Student: The target is a bacterial transposase IS200-like domain-containing protein: MPGTYSQILLHIVYSTKHREPWITDDIAERLYSYIGGIVRAEGGSLYSIGGIEDHVHLYLRWKPGTAVSDLMRTVKARSSLWIHNTFPHMAAFAWQEGYSVFSVSKSQEDAVKRYIATQAEHHQKGDFKSELLRLLRAHGVEFEERYVFD

The starting nanobody, numbered sequentially along its chain, is: QVQLVESGGGLVQAGGSLRLSCAASGRTSSLYTMGWFRQAPGKEREFVAAIQRSGGSTYYADSVKGRFTISRDNAKNTVYLQMNSLKPEDTAVYYCAASYWLLFLFIEELFNYWGQGTQVTVSS

A model of the two together, with the target as the first chain:
């Protein structure tokens, strides 16, 4: 599409099914690299990826012509298949349905980058549920606390 | 609770070589990206090189490609920067940096831990 210009920065957060602690240090880097390859093949740019054993944060630049839901469906499907094929003892691995996505303005980029950089300290002080609630509040997303993670 | 300690800086003639080391201690198992930045007097800190823990993927600023080589010894938790064909423009304080995250954008805000820096001076 001629004349289309965009800067779409996204912070995406999602977890393993039942928050099972599947993503151990010995598999994490390979999984993160594989997800980065999927994001690139779908036409995006993964800037950083991290997390702990039960969830993942993506910081990426995306494109206007494809839904974020299509990206996340592909990421989850292909990374699950790759895990099953690469680690036979992880046949029960699954991602939780759903994800959270937050837009990041260029002017807010430094704040998101600082959050990503201090991620380990945040997790030491709270769990994934507490972290997600803080993100939802910080971005002004309406929710009922009792239904988050139902 | 990660500490990074640089060593190997010093004074060297243009065209010479230096090897910087950065020893990491503490909870180092999840330091997926490590690298080097530098800051010349009166300038902002700039990216030099980065290396991923697994697979050894390396990344370089255009100004140092072909002259500098980053490497990593995971058994010693140490990252090295071999600097060859040094120029007066390479004079700076060199900082080691590390991140819990696998990075594909190498900007200082995405690194969690920093060393105190080591001076490199290249005389003409």
């Amino acid at each position: 599409m001629p004349g289309t210009y965009s800067q779409i920065l996204l912070h995406i957060v999602y977890s393993t099914k039942h928050r099972e602690p599947w993503i151990t240090d010995d598999i994490a880097e390979r999984l993160y690299s594989y997800i980065g390859g999927i994001v690139r093949a779908e036409g995006g740019s993964l800037y950083s990826i991290g997390g702990i054993e039960d969830h993942v944060h993506l910081y990426l630049r995306w494109k206007p012509g494809t839904a974020v839901s299509d990206l996340m469906r592909t990421v989850k499907a292909r990374s699950s298949l790759w895990i099953h094929n690469t680690f036979p003892h992880m046949a029960a691995f699954a991602w939780q349905e759903g994800y959270s996505v937050f837009s990041v303005s260029k002017s807010q980029e430094d704040a998101v980058k600082r959050y990503i950089a201090t991620q380990a300290e945040h997790h030491q002080k709270g769990d994934f549920k507490s972290e997600l609630l803080r993100l939802l509040r910080a971005h002004g997303v309406e929710f009922e606390e009792r239904y988050v993670f139902d | 609770q990660v500490q990074l300690v640089e060593s190997g800086g010093g004074l060297v003639q243009a065209g010479g070589s230096l090897r910087l080391s950065c020893a990491a201690s503490g909870r180092t198992s999840s330091l997926y990206t490590m690298g080097w930045f530098r800051q010349a007097p009166g300038k902002e800190r700039e990216f030099v090189a980065a290396i991923q823990r697994s697979g050894g993927s390396t990344y370089y600023a255009d100004s140092v490609k072909g002259r500098f080589t980053i490497s990593r010894d995971n058994a010693k938790n140490t990252v090295y920067l071999q600097m060859n064909s040094l120029k007066p423009e390479d004079t700076a304080v060199y900082y080691c940096a590390a991140s819990y995250w696998l990075l594909f954008l190498f900007i200082e805000e995405l690194f969690n831990y920093w060393g105190q820096g080591t001076q490199v001076t290249v005389s003409s």

Tutor: Every structure here is a computed model of target and binder together, so the binding outcomes are predictions rather than measurements.

Student: What does L102I do in the binder's CDR3?

Tutor: Predicted binding is greatly reduced. L102 nestles against target E29, Y32, S33 and I49, and forms a backbone hydrogen bond with I49. With isoleucine, the binder has no reliable placement. Branching closer to the backbone may spoil the fit.

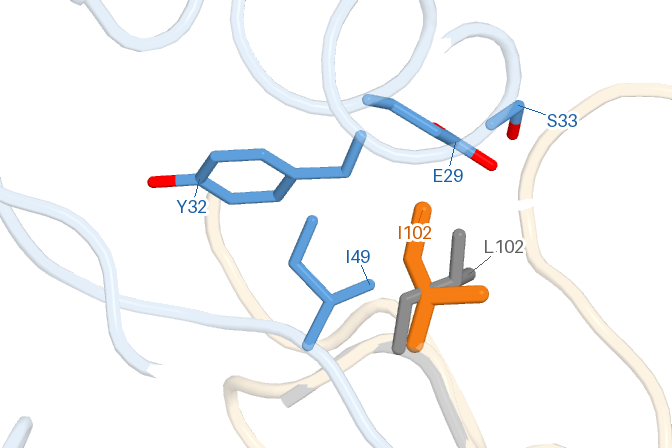
L102I beside target E29, Y32, S33 and I49, with the old side chain gray, the new one orange and target residues blue. Dashes in these pictures mark polar contacts in a single prediction; the description keeps to bonds found in a majority of the models.

Student: How about R53Y/W101Q/N112K?

Tutor: This candidate is predicted to bind more tightly and becomes the template. In CDR2, Y53 keeps a backbone hydrogen bond to target E29 but loses arginine's salt bridge there and its bond to D25. In CDR3, Q101 touches target I49 and I116, giving up tryptophan's contacts with S48, G50, H57 and Q119, while binder L103 now reaches S48. K112 rests against target T118 instead of bonding to A117's backbone. No single mutation can take the credit.

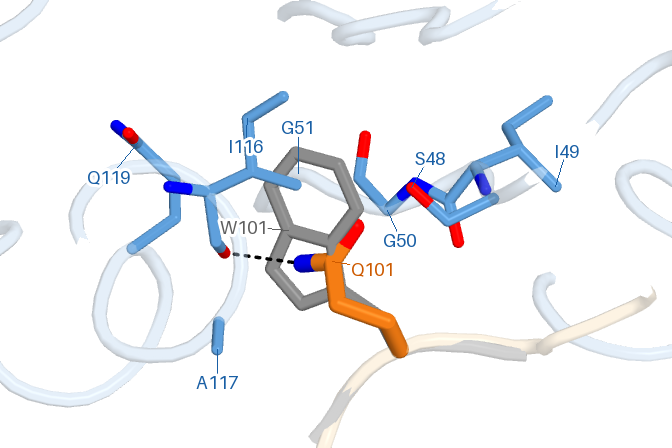
W101Q with target S48, I49, G50, G51, I116, A117 and Q119.

Student: And S54L, in CDR2?

Tutor: Predicted binding is reduced, so the template stands. Leucine keeps the backbone bond to target E29 and leans against E29 and R30, but cannot replace serine's side-chain hydrogen bond to E29. That loss may outweigh the added contact.

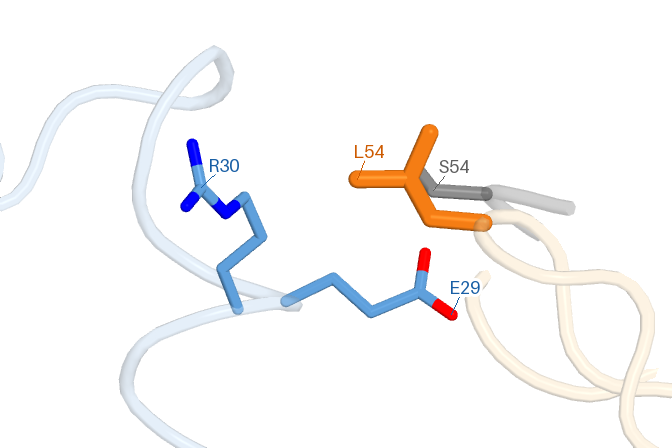
S54L near target E29 and R30.

Student: What happens with Y53R/K112R?

Tutor: Predicted binding is improved, and both mutations enter the template. R53 recovers the salt bridge with target E29 and the bond to D25's backbone. Where lysine touched only T118, R112 lies along target A117, T118 and E121, forming a salt bridge with E121. Both arginines meet acidic partners, a plausible explanation, though their contributions cannot be separated.

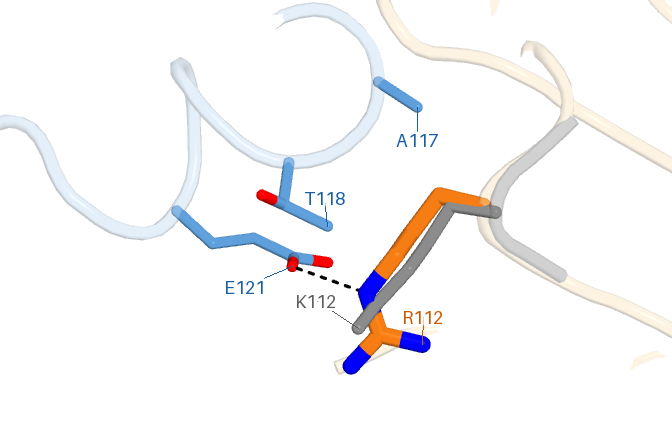
K112R with target A117, T118 and E121.

Student: How does R53S/L102T/F104T fare?

Tutor: It is predicted to bind much more weakly. The model finds no dependable arrangement, so the new contacts are unknown. Serine removes the charge facing target E29, while small, polar threonines replace L102 and F104, the CDR3 ring lying against target L46 and Y47. Any of these could be responsible.

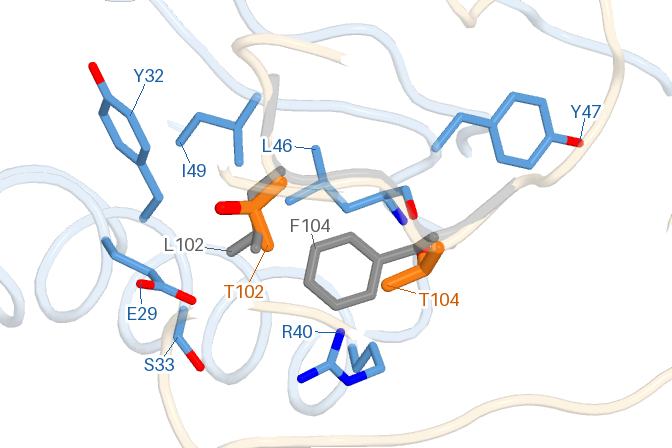
L102T/F104T laid onto the template's pose, with target E29, Y32, S33, R40, L46, Y47 and I49.

Student: What about Y100S/L105S in CDR3?

Tutor: The pair reduces predicted binding. S100 trades tyrosine's contact with target A120 for a hydrogen bond to E121. S105, like leucine, touches target Y47 and bonds to its backbone. In CDR1, binder S30 loses its hydrogen bond to target D25. The new bond may not repay that loss and the smaller nonpolar surface.

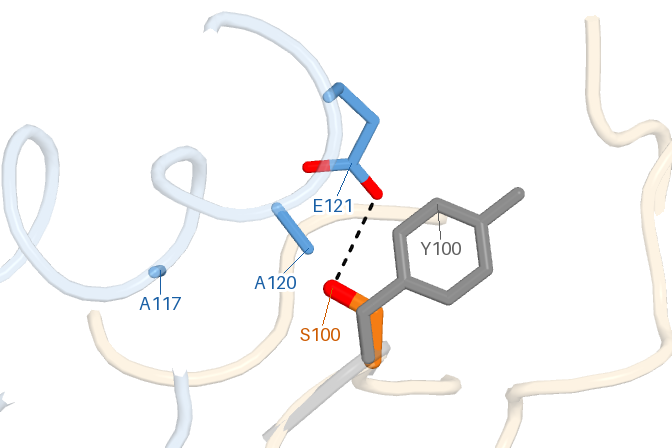
Y100S near target A117, A120 and E121.

Student: What does L102W give?

Tutor: A large drop in predicted binding. Tryptophan still meets target E29, Y32 and S33 and keeps the backbone bond to I49, but loses leucine's side-chain contact with I49. Binder F104 gains target G36, yet R53 loses its backbone bond to E29, and R112 fits less closely against E121. The bulky ring probably shifts the binder.

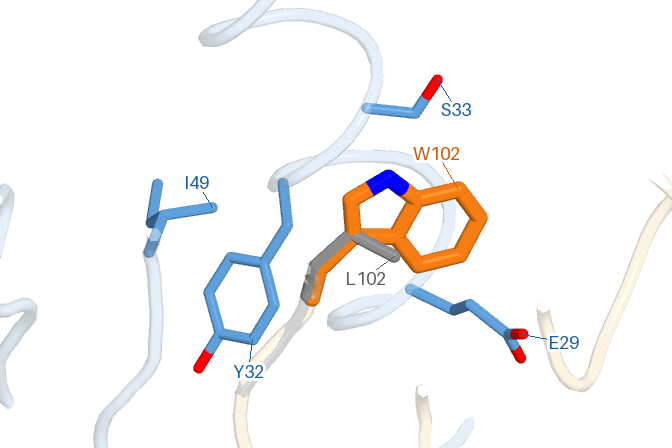
L102W among target E29, Y32, S33 and I49.

Student: And the binder mutations Y32V/F104L?

Tutor: Predicted binding is sharply reduced, with no trustworthy placement. In the template, the binder's Y32, in CDR1, sits against the target's helical A28, E29 and Y32, while F104 covers target L46 and Y47. Both replacements are hydrophobic, so ring size or shape may matter at one or both sites.

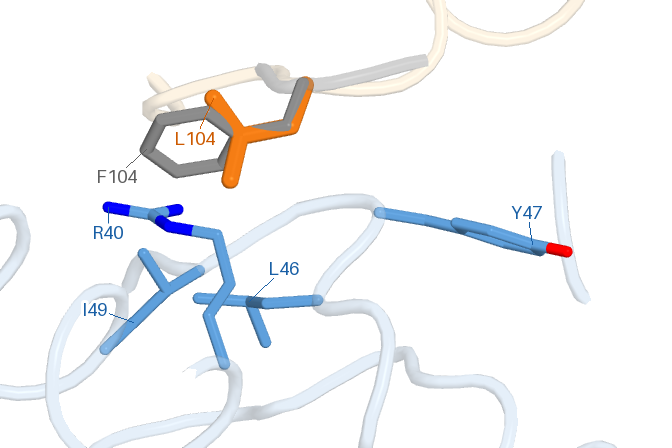
F104L laid onto the template's pose, with target R40, L46, Y47 and I49.

Student: How does Q101W/L103F compare with the template?

Tutor: It is predicted to bind far more weakly. W101 adds target S48, G50 and H57 to glutamine's contacts with I49 and I116. F103 touches S48 as leucine did, and binder L110 gains target I116. These contacts do not explain the decline. Two larger rings might strain CDR3, but neither can be singled out.

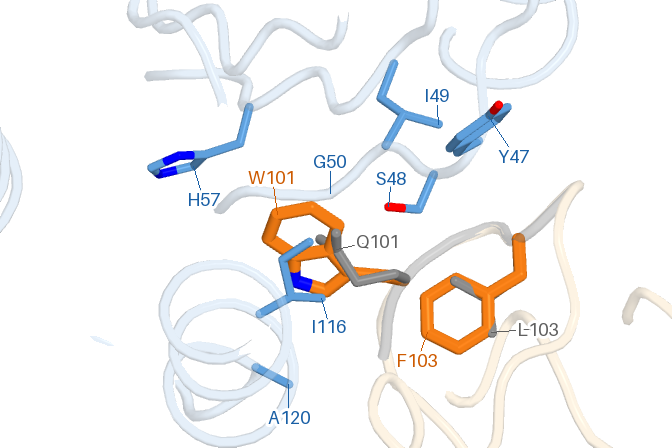
Q101W/L103F with target Y47, S48, I49, G50, H57, I116 and A120.

Student: What is the effect of L110N in the binder's CDR3?

Tutor: Predicted binding falls steeply. Asparagine still touches target K113, but binder I107 and E109 no longer do. Binder F104 also loses side-chain contact with target Y47, although Q101 gains S48. Leucine's nonpolar side chain may support the loop shape that positions its neighbors.

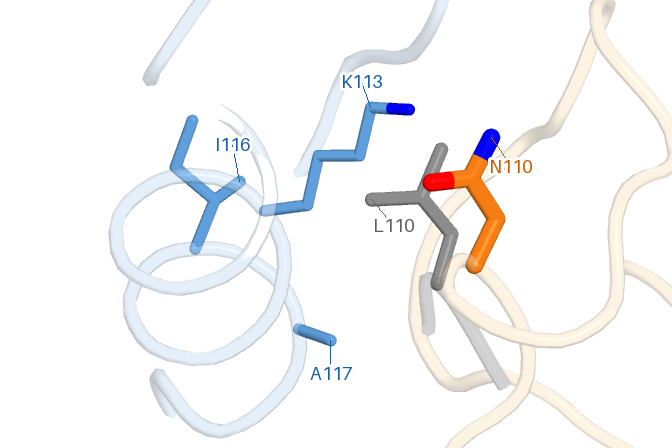
L110N near target K113, I116 and A117.

Student: And I107T, in the same loop?

Tutor: It improves predicted binding and joins the template. Isoleucine simply rested against target K113, whereas threonine hydrogen-bonds to it. Binder E109 also gains a salt bridge with target R114, while R112 loses touch with T118. A small hydroxyl-bearing side chain seems well suited to this charged helix surface.

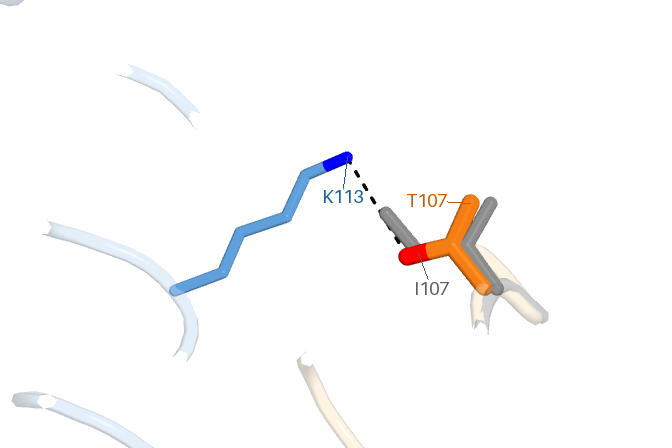
I107T beside target K113.

Student: What about L102P?

Tutor: The candidate is predicted to bind much more weakly, and its position on the target is uncertain. Leucine contacts target Y32, S33 and I49 and pairs with I49's backbone. Proline lacks both leucine's reach and a backbone NH, and its rigid ring may disrupt that pairing.

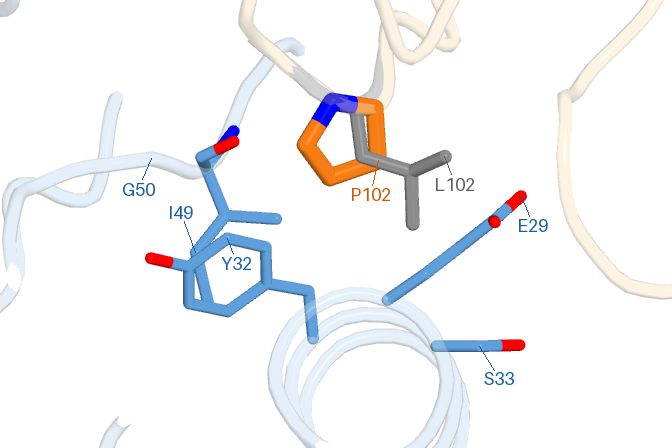
L102P laid onto the template's pose, with target E29, Y32, S33, I49 and G50.

Student: How does R53E/L102Y/F104Y do?

Tutor: Predicted binding is greatly reduced, and the binder sits differently. E53 makes no lasting target contact, perhaps because E29, arginine's former partner, repels it. Y102 leaves target Y32, S33 and I49 for A111 and R114. Y104 leaves L46 and Y47, hydrogen-bonding to target H11 and H139 and touching A111, V112 and Y115. These new contacts apparently cannot replace the old ones.

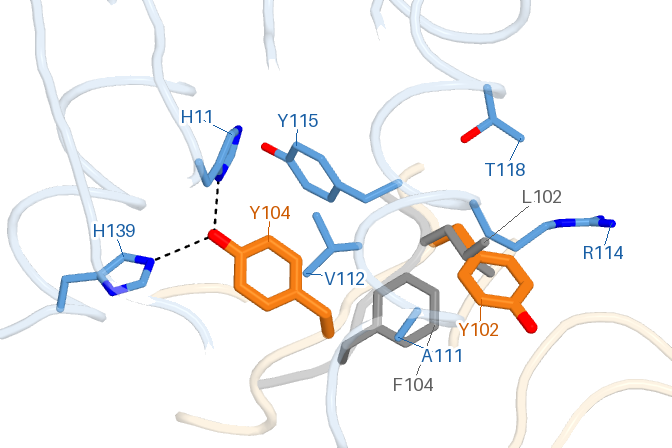
L102Y/F104Y with the old binder laid onto the new pose, near target H11, A111, V112, R114, Y115, T118 and H139.

Student: And R53Y/L102W/Y113T?

Tutor: This combination is predicted to bind far more weakly, with no convincing placement. It removes R53's charge opposite target E29 and the CDR3 tyrosine that hydrogen-bonds to target E121. L102W was already damaging alone and may be enough to explain this, whereas Y53 appeared in an improved candidate.

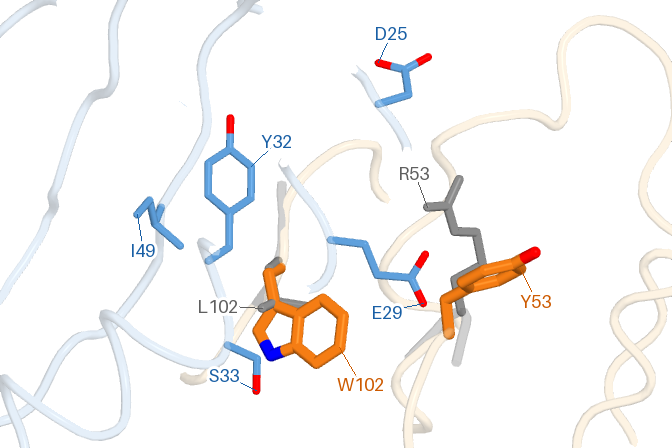
R53Y/L102W with target D25, E29, Y32, S33 and I49.

Student: What does S54L do on the current template?

Tutor: Predicted binding is essentially unchanged, so the template keeps serine. Leucine again retains the backbone bond to target E29 and touches E29 and R30. Binder R112 regains target T118, but T107's bond to K113 and E109's salt bridge with R114 disappear. Here serine has no side-chain bond to E29 to lose, which may explain why the mutation costs less than before.

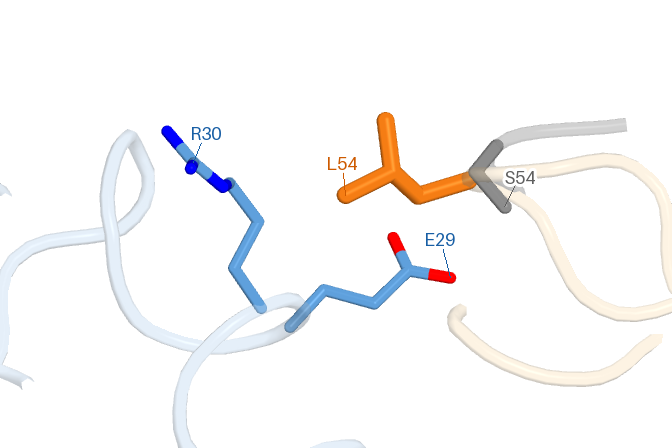
S54L beside target E29 and R30.

Student: Which design is best overall?

Tutor: The one carrying W101Q/I107T/N112R relative to the start, which is predicted to bind much more tightly, with a confidently modeled interface: QVQLVESGGGLVQAGGSLRLSCAASGRTSSLYTMGWFRQAPGKEREFVAAIQRSGGSTYYADSVKGRFTISRDNAKNTVYLQMNSLKPEDTAVYYCAASYQLLFLFTEELFRYWGQGTQVTVSS

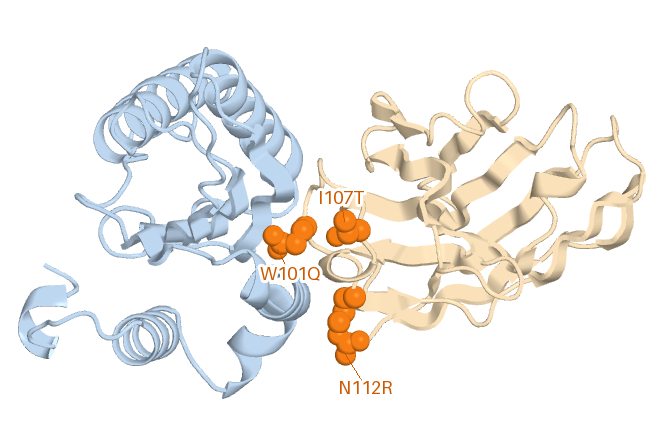
The whole final complex, with the target pale blue, the binder pale orange and side chains that differ from the start as orange spheres.

Student: So what does this target want from a binder?

Tutor: The predictions favor a CDR3 whose backbone pairs with the target's strand, through binder L102 to I49 and binder F104 and L105 to Y47. Position 102 appears to need leucine's shape, since isoleucine, tryptophan and proline each sharply reduce predicted binding. They also favor keeping leucine at binder 110 and, less certainly because these only changed in combinations, the binder's aromatic Y32 and F104.

Around that core, they favor polar partners for the target's charges: binder R53 for E29, R112 and Y113 for E121, T107 for K113, and E109 for R114. Of these, only T107 is supported by a single mutation. Glutamine serves at binder 101, and leucine at 54 offers no advantage over serine.

The predictions argue against enlarging binder 101 and 103 together, shrinking 100 and 105 together, and probably against an acid facing target E29. A side chain that touches more of the target does not necessarily improve predicted binding.